# Mutational analysis of a nanobody designed against austinoid biosynthesis cluster protein S

The target is austinoid biosynthesis cluster protein S from Aspergillus, or possibly one domain of it: MSIRERLLATVSRYIAAYNEFDPSAMKTVRTVSCLTHGIAPTCKFTQSVEEHTKHMMLSRGVFRSVNASIVDDGTTVVDEGSRKVVVKVKLRCETIVGPYENEAMFIMAMDEEGTLVDGIFQFLDTACFRQFQGRLEEAHVSRD

The starting binder is a 112-residue nanobody: EVQLVESGGGLVQAGGSLRLSCVASGITRRLLFMAWYRQPPGNERDWVATILLDKTAYADSVKGRFTVSRDNAKNTLYLQMNSLEPEDTATYYCWDMLSFIWGQGTLVTVSS

The site is largely helical. One target stretch presents Glu50, Glu51, Lys54, His55 and Leu58 to the nanobody's framework and CDR2. Another, from Phe129 to Asp144, faces mainly CDR1 and CDR3, and CDR3 also reaches target Cys43 and Phe45. Numbering is sequential along each chain and follows no antibody scheme.

Every structure and binding outcome here is predicted, and none has been measured. Each step mutates the incumbent, the best binder so far, and is compared with it.

1. T56I, in CDR2, raises computed binding and enters the incumbent. Like the threonine it replaces, Ile56 only grazes target Leu58. Elsewhere, binder Trp47 and Thr50 lose contact with target His55, while Trp47 gains target Glu50 and binder Phe100 gains target Lys44. The benefit may be indirect, since the mutated position's own contact does not explain it.

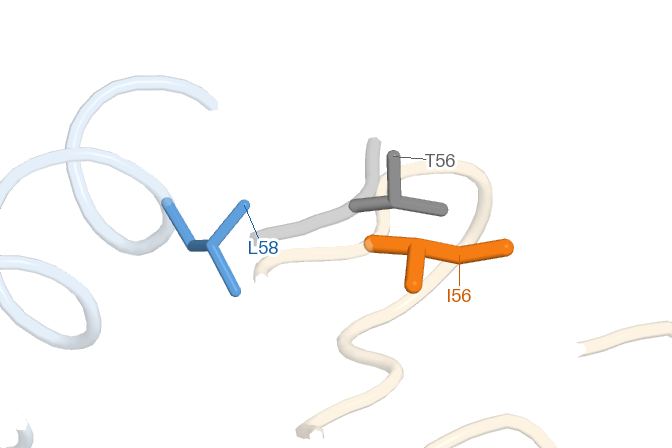
T56I beside target Leu58, with the old side chain gray, the new one orange and target residues blue. Here and below, any dashes link polar atoms that lie close in one sampled model; the discussion ignores those that don't recur across predictions.

2. K55Y, in CDR2, is strongly disfavored by the calculation and is dropped. Lys55 lies only lightly against target Leu58, and the tyrosine variant cannot be placed reliably on the target. So slight an original contact offers no clear reason for the loss.

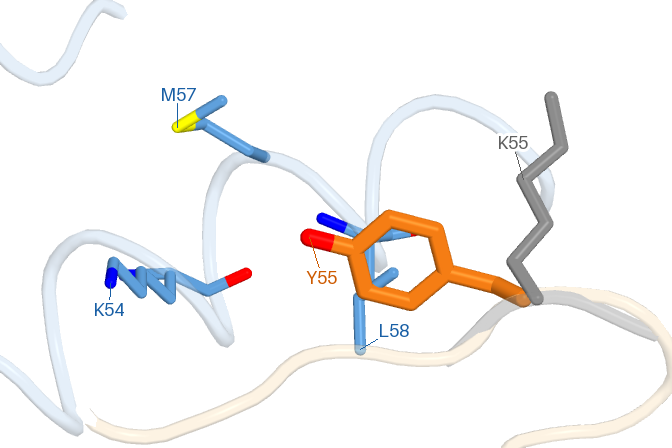
K55Y laid onto the earlier design's pose, near target Lys54, Met57 and Leu58.

3. With T50W, also in CDR2, computed binding falls sharply, and the incumbent stands. Thr50 rests against target Leu58, whereas the variant has no dependable pose. A bulky indole may be hard to accommodate against this helix, although size need not be the only issue.

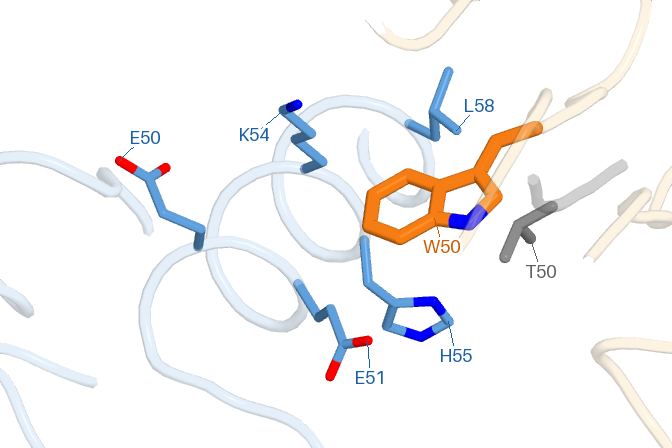
T50W with target Glu51, Lys54, His55 and Leu58.

4. K55Y and M97R together send computed binding far up, and both are kept. Tyr55 packs against target Leu58 and Gly61, where the absence of a side chain can leave room for a ring. In CDR3, Met97 only brushes target His55 and Gln133, whereas Arg97 packs against His55. Binder Asp54 also gains a hydrogen bond to target His140. Comparison with step 2 shows that Arg97 rescues the tyrosine variant, but its effect without Tyr55 is untested.

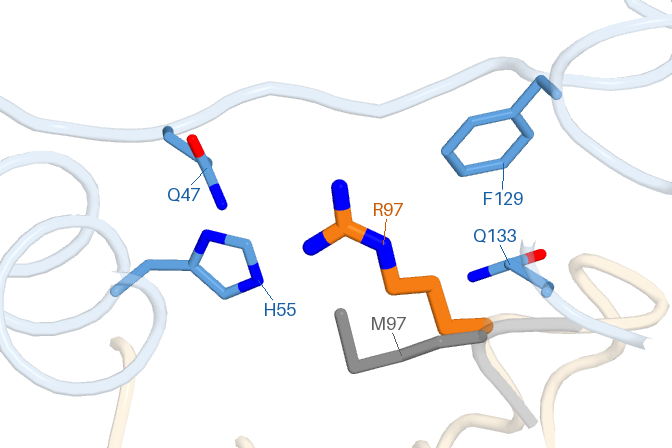
M97R among target Gln47, His55, Phe129 and Gln133.

5. The calculation favors L98R, in CDR3, and it joins the incumbent. Arg98 retains the leucine's backbone hydrogen bond to target Arg130 and its packing on Gln133, and adds a salt bridge to target Glu137. That pairing plausibly outweighs the nearby positive charge of Arg130. Binder Arg30 also gains hydrogen bonds to target His140, while binder Leu53 loses contact with it.

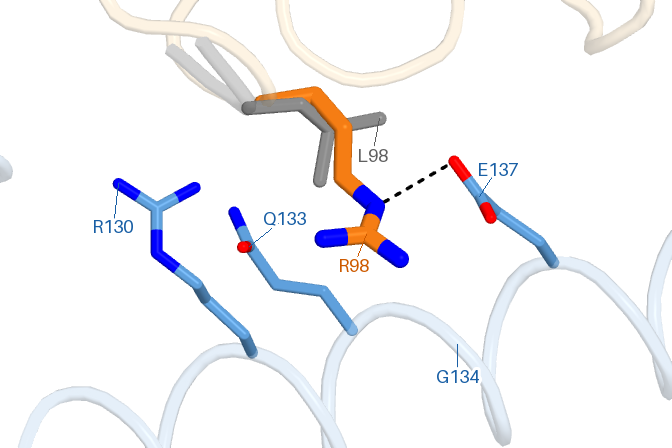
L98R with target Arg130, Gln133 and Glu137.

6. Computed binding goes down with R30P and F100R, and neither is retained. In CDR1, Pro30 keeps contact with target Val141 but gives up the arginine's hydrogen bonds to His140 and salt bridge to Asp144. In CDR3, Phe100 lies across target Thr42, Cys43, Lys44 and Phe129; Arg100 packs only on Thr42 and hydrogen-bonds to the backbone there and at Pro41. Binder Trp95 also leaves target Phe45. Lost nonpolar packing may contribute, but the mutations cannot be separated.

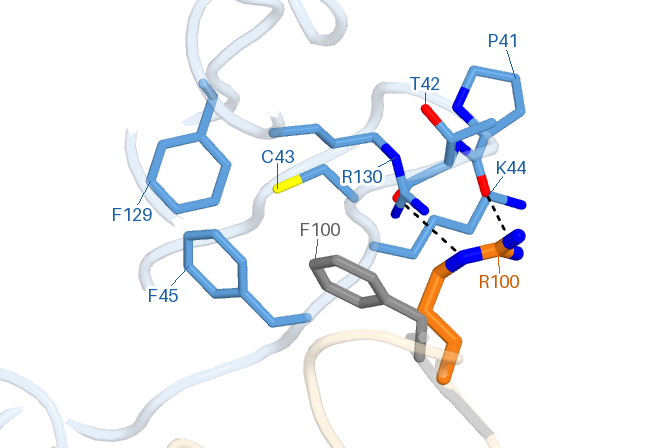
F100R near target Pro41, Thr42, Cys43, Lys44 and Phe129.

7. Y55R leaves computed binding about level, so Tyr55 stays. The arginine still packs on target Leu58, and trades the Gly61 contact for a hydrogen bond to the Leu58 backbone. An aromatic ring appears dispensable here.

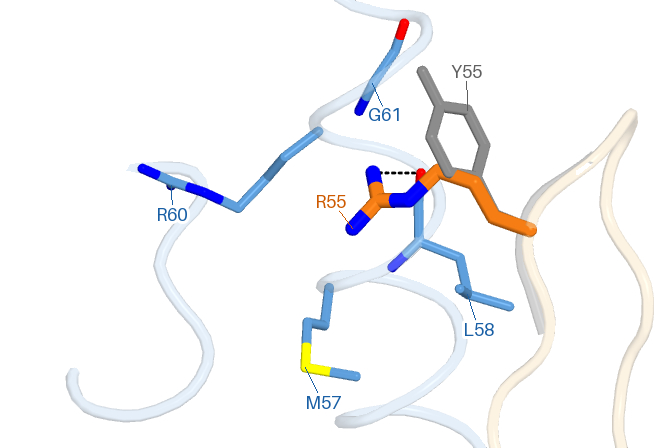
Y55R beside target Leu58 and Gly61.

8. R30G makes little difference to the calculation and is not adopted. Gly30 has no stable contact, abandoning target His140, Val141 and Asp144, while binder Leu53 returns to His140. The arginine's polar bonds may be worth little because water competes for them, or Leu53 may compensate.

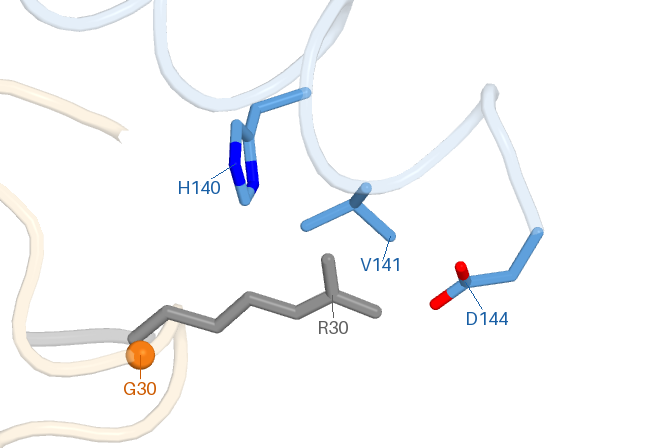
R30G with target His140, Val141 and Asp144.

9. Computed binding holds steady with F100I, and the incumbent is unchanged. Ile100 keeps target Thr42 and Cys43 but not Lys44 or Phe129, and binder Arg97 gains target Phe45. A smaller hydrophobic side chain seems sufficient at this loop.

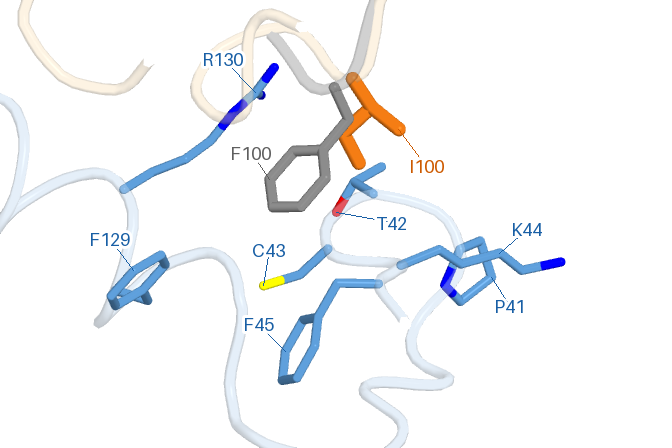
F100I near target Thr42, Cys43, Lys44 and Phe129.

10. R29S, in CDR1, is essentially neutral in the calculation and is set aside. Arg29 packs on target Glu137, which serine scarcely reaches, and binder Arg30 loses its hold on target His140. With binder Arg98 already pairing with Glu137, Arg29 may be redundant.

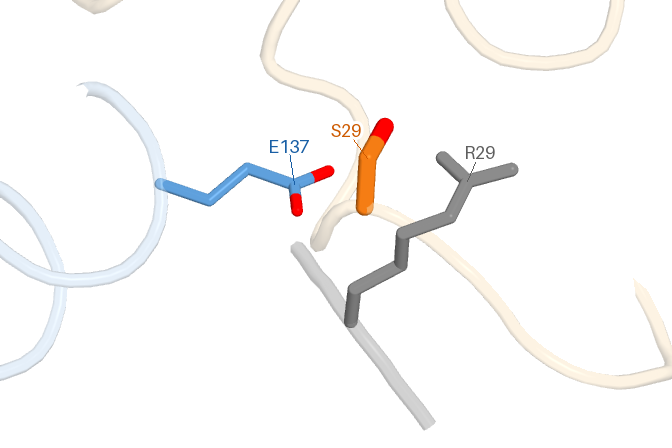
R29S beside target Glu137.

11. The CDR1 pair R30Y and F33V lowers computed binding and is discarded. Tyr30 retains only packing on target His140. Phe33 covers target Gln133, Leu136 and Glu137, whereas Val33 merely skims target His55. Binder Asp54 also loses its hydrogen bond to His140. Since position 30 tolerates glycine, the missing ring at 33 is the likelier cause, though neither mutation is tested alone.

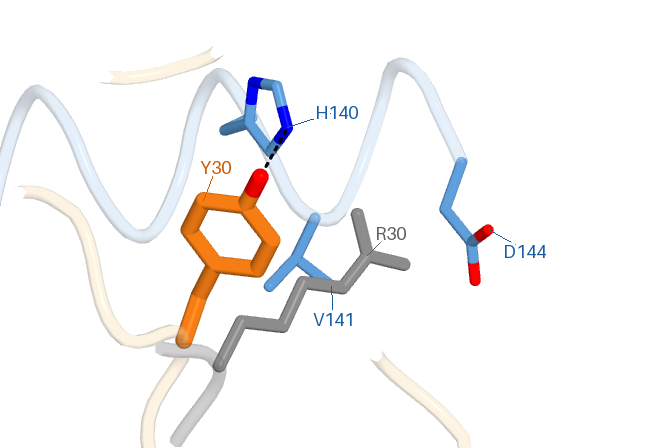
R30Y with target His140, Val141 and Asp144.

12. R97I drives computed binding steeply down, so Arg97 remains. In the incumbent, the backbone of Arg97 hydrogen-bonds to target Gln133. Ile97 hardly meets that residue, and binder Phe100 loses target Phe129. As methionine also fares poorly alongside Tyr55, arginine's reach or charge may help to seat CDR3, although these modest contact changes do not fully explain the drop.

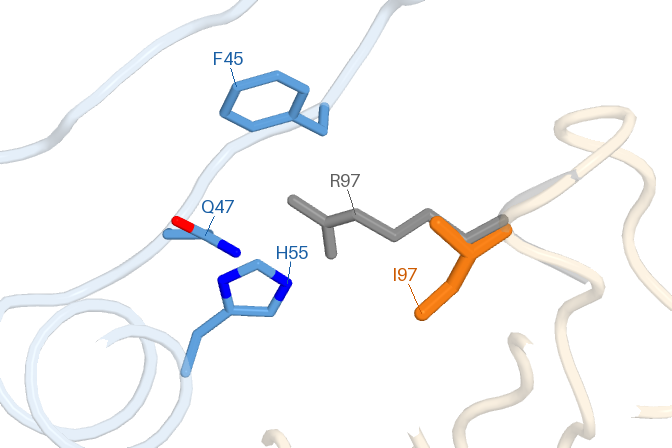
R97I near target Phe45, Gln47 and His55.

13. The calculation heavily disfavors T50V, and it is not kept. Thr50 packs on target Leu58, but the valine variant finds no convincing pose. Valine is about the size of threonine, so bulk cannot account for both this result and that of tryptophan. Both lack the hydroxyl, which may matter, although the incumbent shows no hydrogen bond from it to the target.

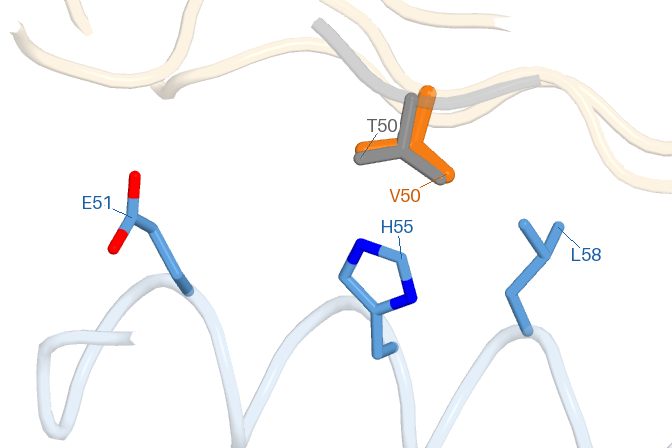
T50V with target Glu51, His55 and Leu58.

14. L52Y, in CDR2, brings no clear change in computed binding, and Leu52 stays. The tyrosine preserves packing on target Leu58 and Ser59 and extends to His55 and Val62. There appears to be room for a ring, but little reward for filling it.

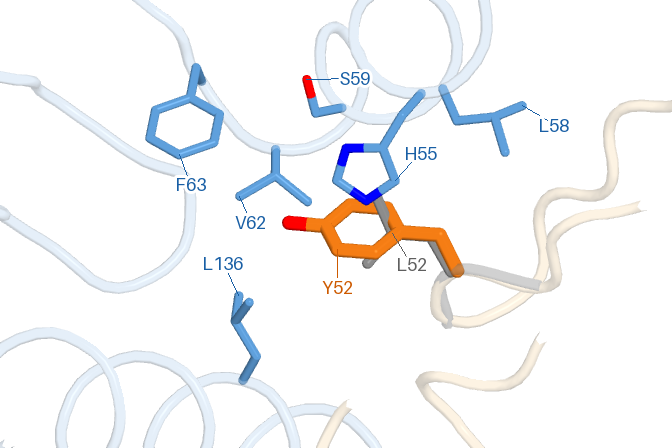
L52Y against target His55, Leu58, Ser59 and Val62.

15. With Y55W, computed binding is about the same, and the incumbent holds. Tryptophan adds target Val62 to the tyrosine's Leu58 and Gly61 contacts, while binder Thr50 loses Leu58. The gain and loss may offset each other.

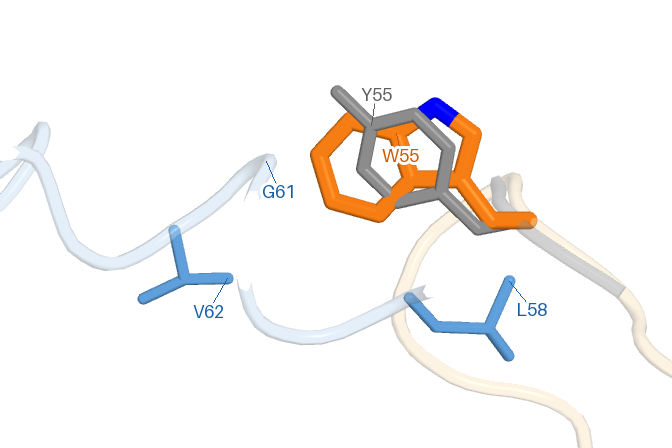
Y55W over target Leu58, Gly61 and Val62.

16. F33R with F100R produces a large fall in computed binding, and both are dropped. Phe33 packs on the target helix around Leu136, and Phe100 on the patch around target Cys43 and Phe129. With both replaced, no trustworthy pose emerges. Placing charges on these partly nonpolar surfaces is probably costly, but the share of each mutation is unknown.

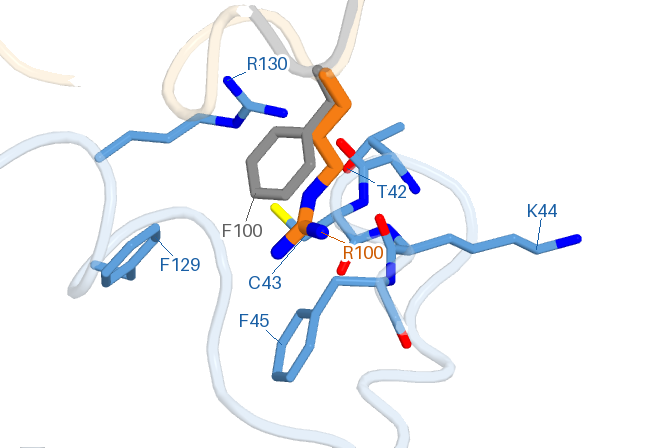
F100R laid onto the earlier design's pose, near target Thr42, Cys43, Lys44 and Phe129.

17. The calculation is indifferent to Y55F, which is not carried forward. Phenylalanine packs on target Leu58 and Gly61 as tyrosine does, suggesting that the hydroxyl contributes little.

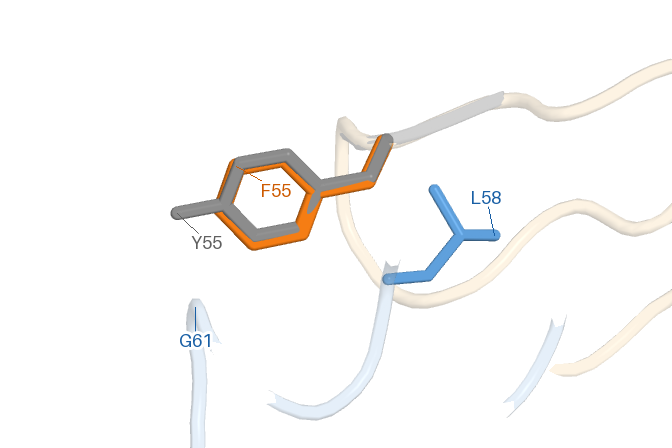
Y55F beside target Leu58 and Gly61.

18. R30H scarcely moves computed binding, and Arg30 is retained. Histidine gives up the contacts with target His140 and Val141 and only just reaches Asp144, without a salt bridge. As with glycine, the arginine's bonds appear expendable.

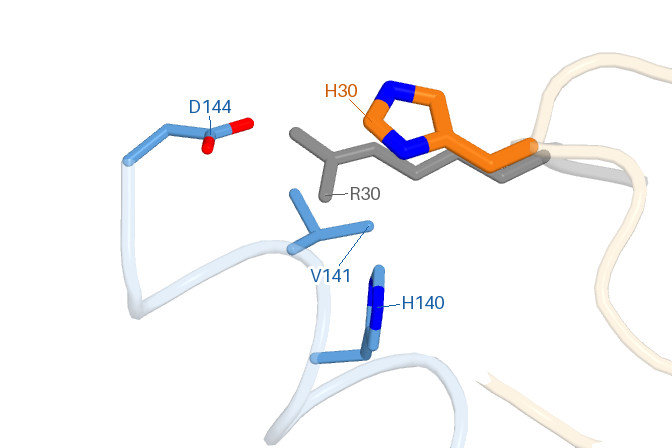
R30H with target His140, Val141 and Asp144.

The best design is the incumbent from step 5, carrying K55Y, T56I, M97R and L98R. Its interface is modelled with confidence, and its computed binding is far above that of the start.

Its sequence is: EVQLVESGGGLVQAGGSLRLSCVASGITRRLLFMAWYRQPPGNERDWVATILLDYIAYADSVKGRFTVSRDNAKNTLYLQMNSLEPEDTATYYCWDRRSFIWGQGTLVTVSS

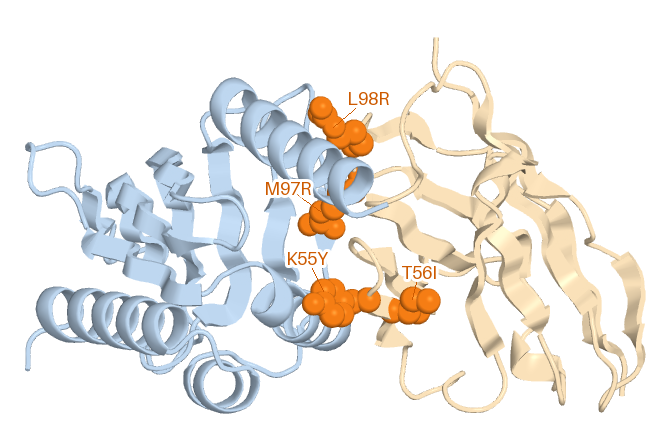
The final complex, with the target pale blue, the binder pale orange and the side chains that differ from the start as orange spheres.

Against this target, the predictions favor arginine at binder position 97, near target His55 and Gln133, and at 98, where it pairs with target Glu137. In CDR2 they favor threonine at 50, beside target Leu58, and isoleucine over threonine at 56. With Arg97 present, position 55 accepts an aromatic residue or arginine against Leu58, and 52 accepts leucine or tyrosine. On evidence partly from paired mutations, the predictions also favor phenylalanine at 33, over target Leu136, and a hydrophobic residue at 100, by target Cys43. Framework residues Tyr37, Trp47 and Asp60 engage the target's Glu50, Glu51 and Lys54 patch but are never varied.

The calculation disfavors valine or tryptophan at binder position 50, isoleucine at 97, Tyr55 alongside Met97, and arginines at 33 and 100 together. Positions 29 and 30 tolerate the single replacements tried, so their contacts seem to add little to predicted binding.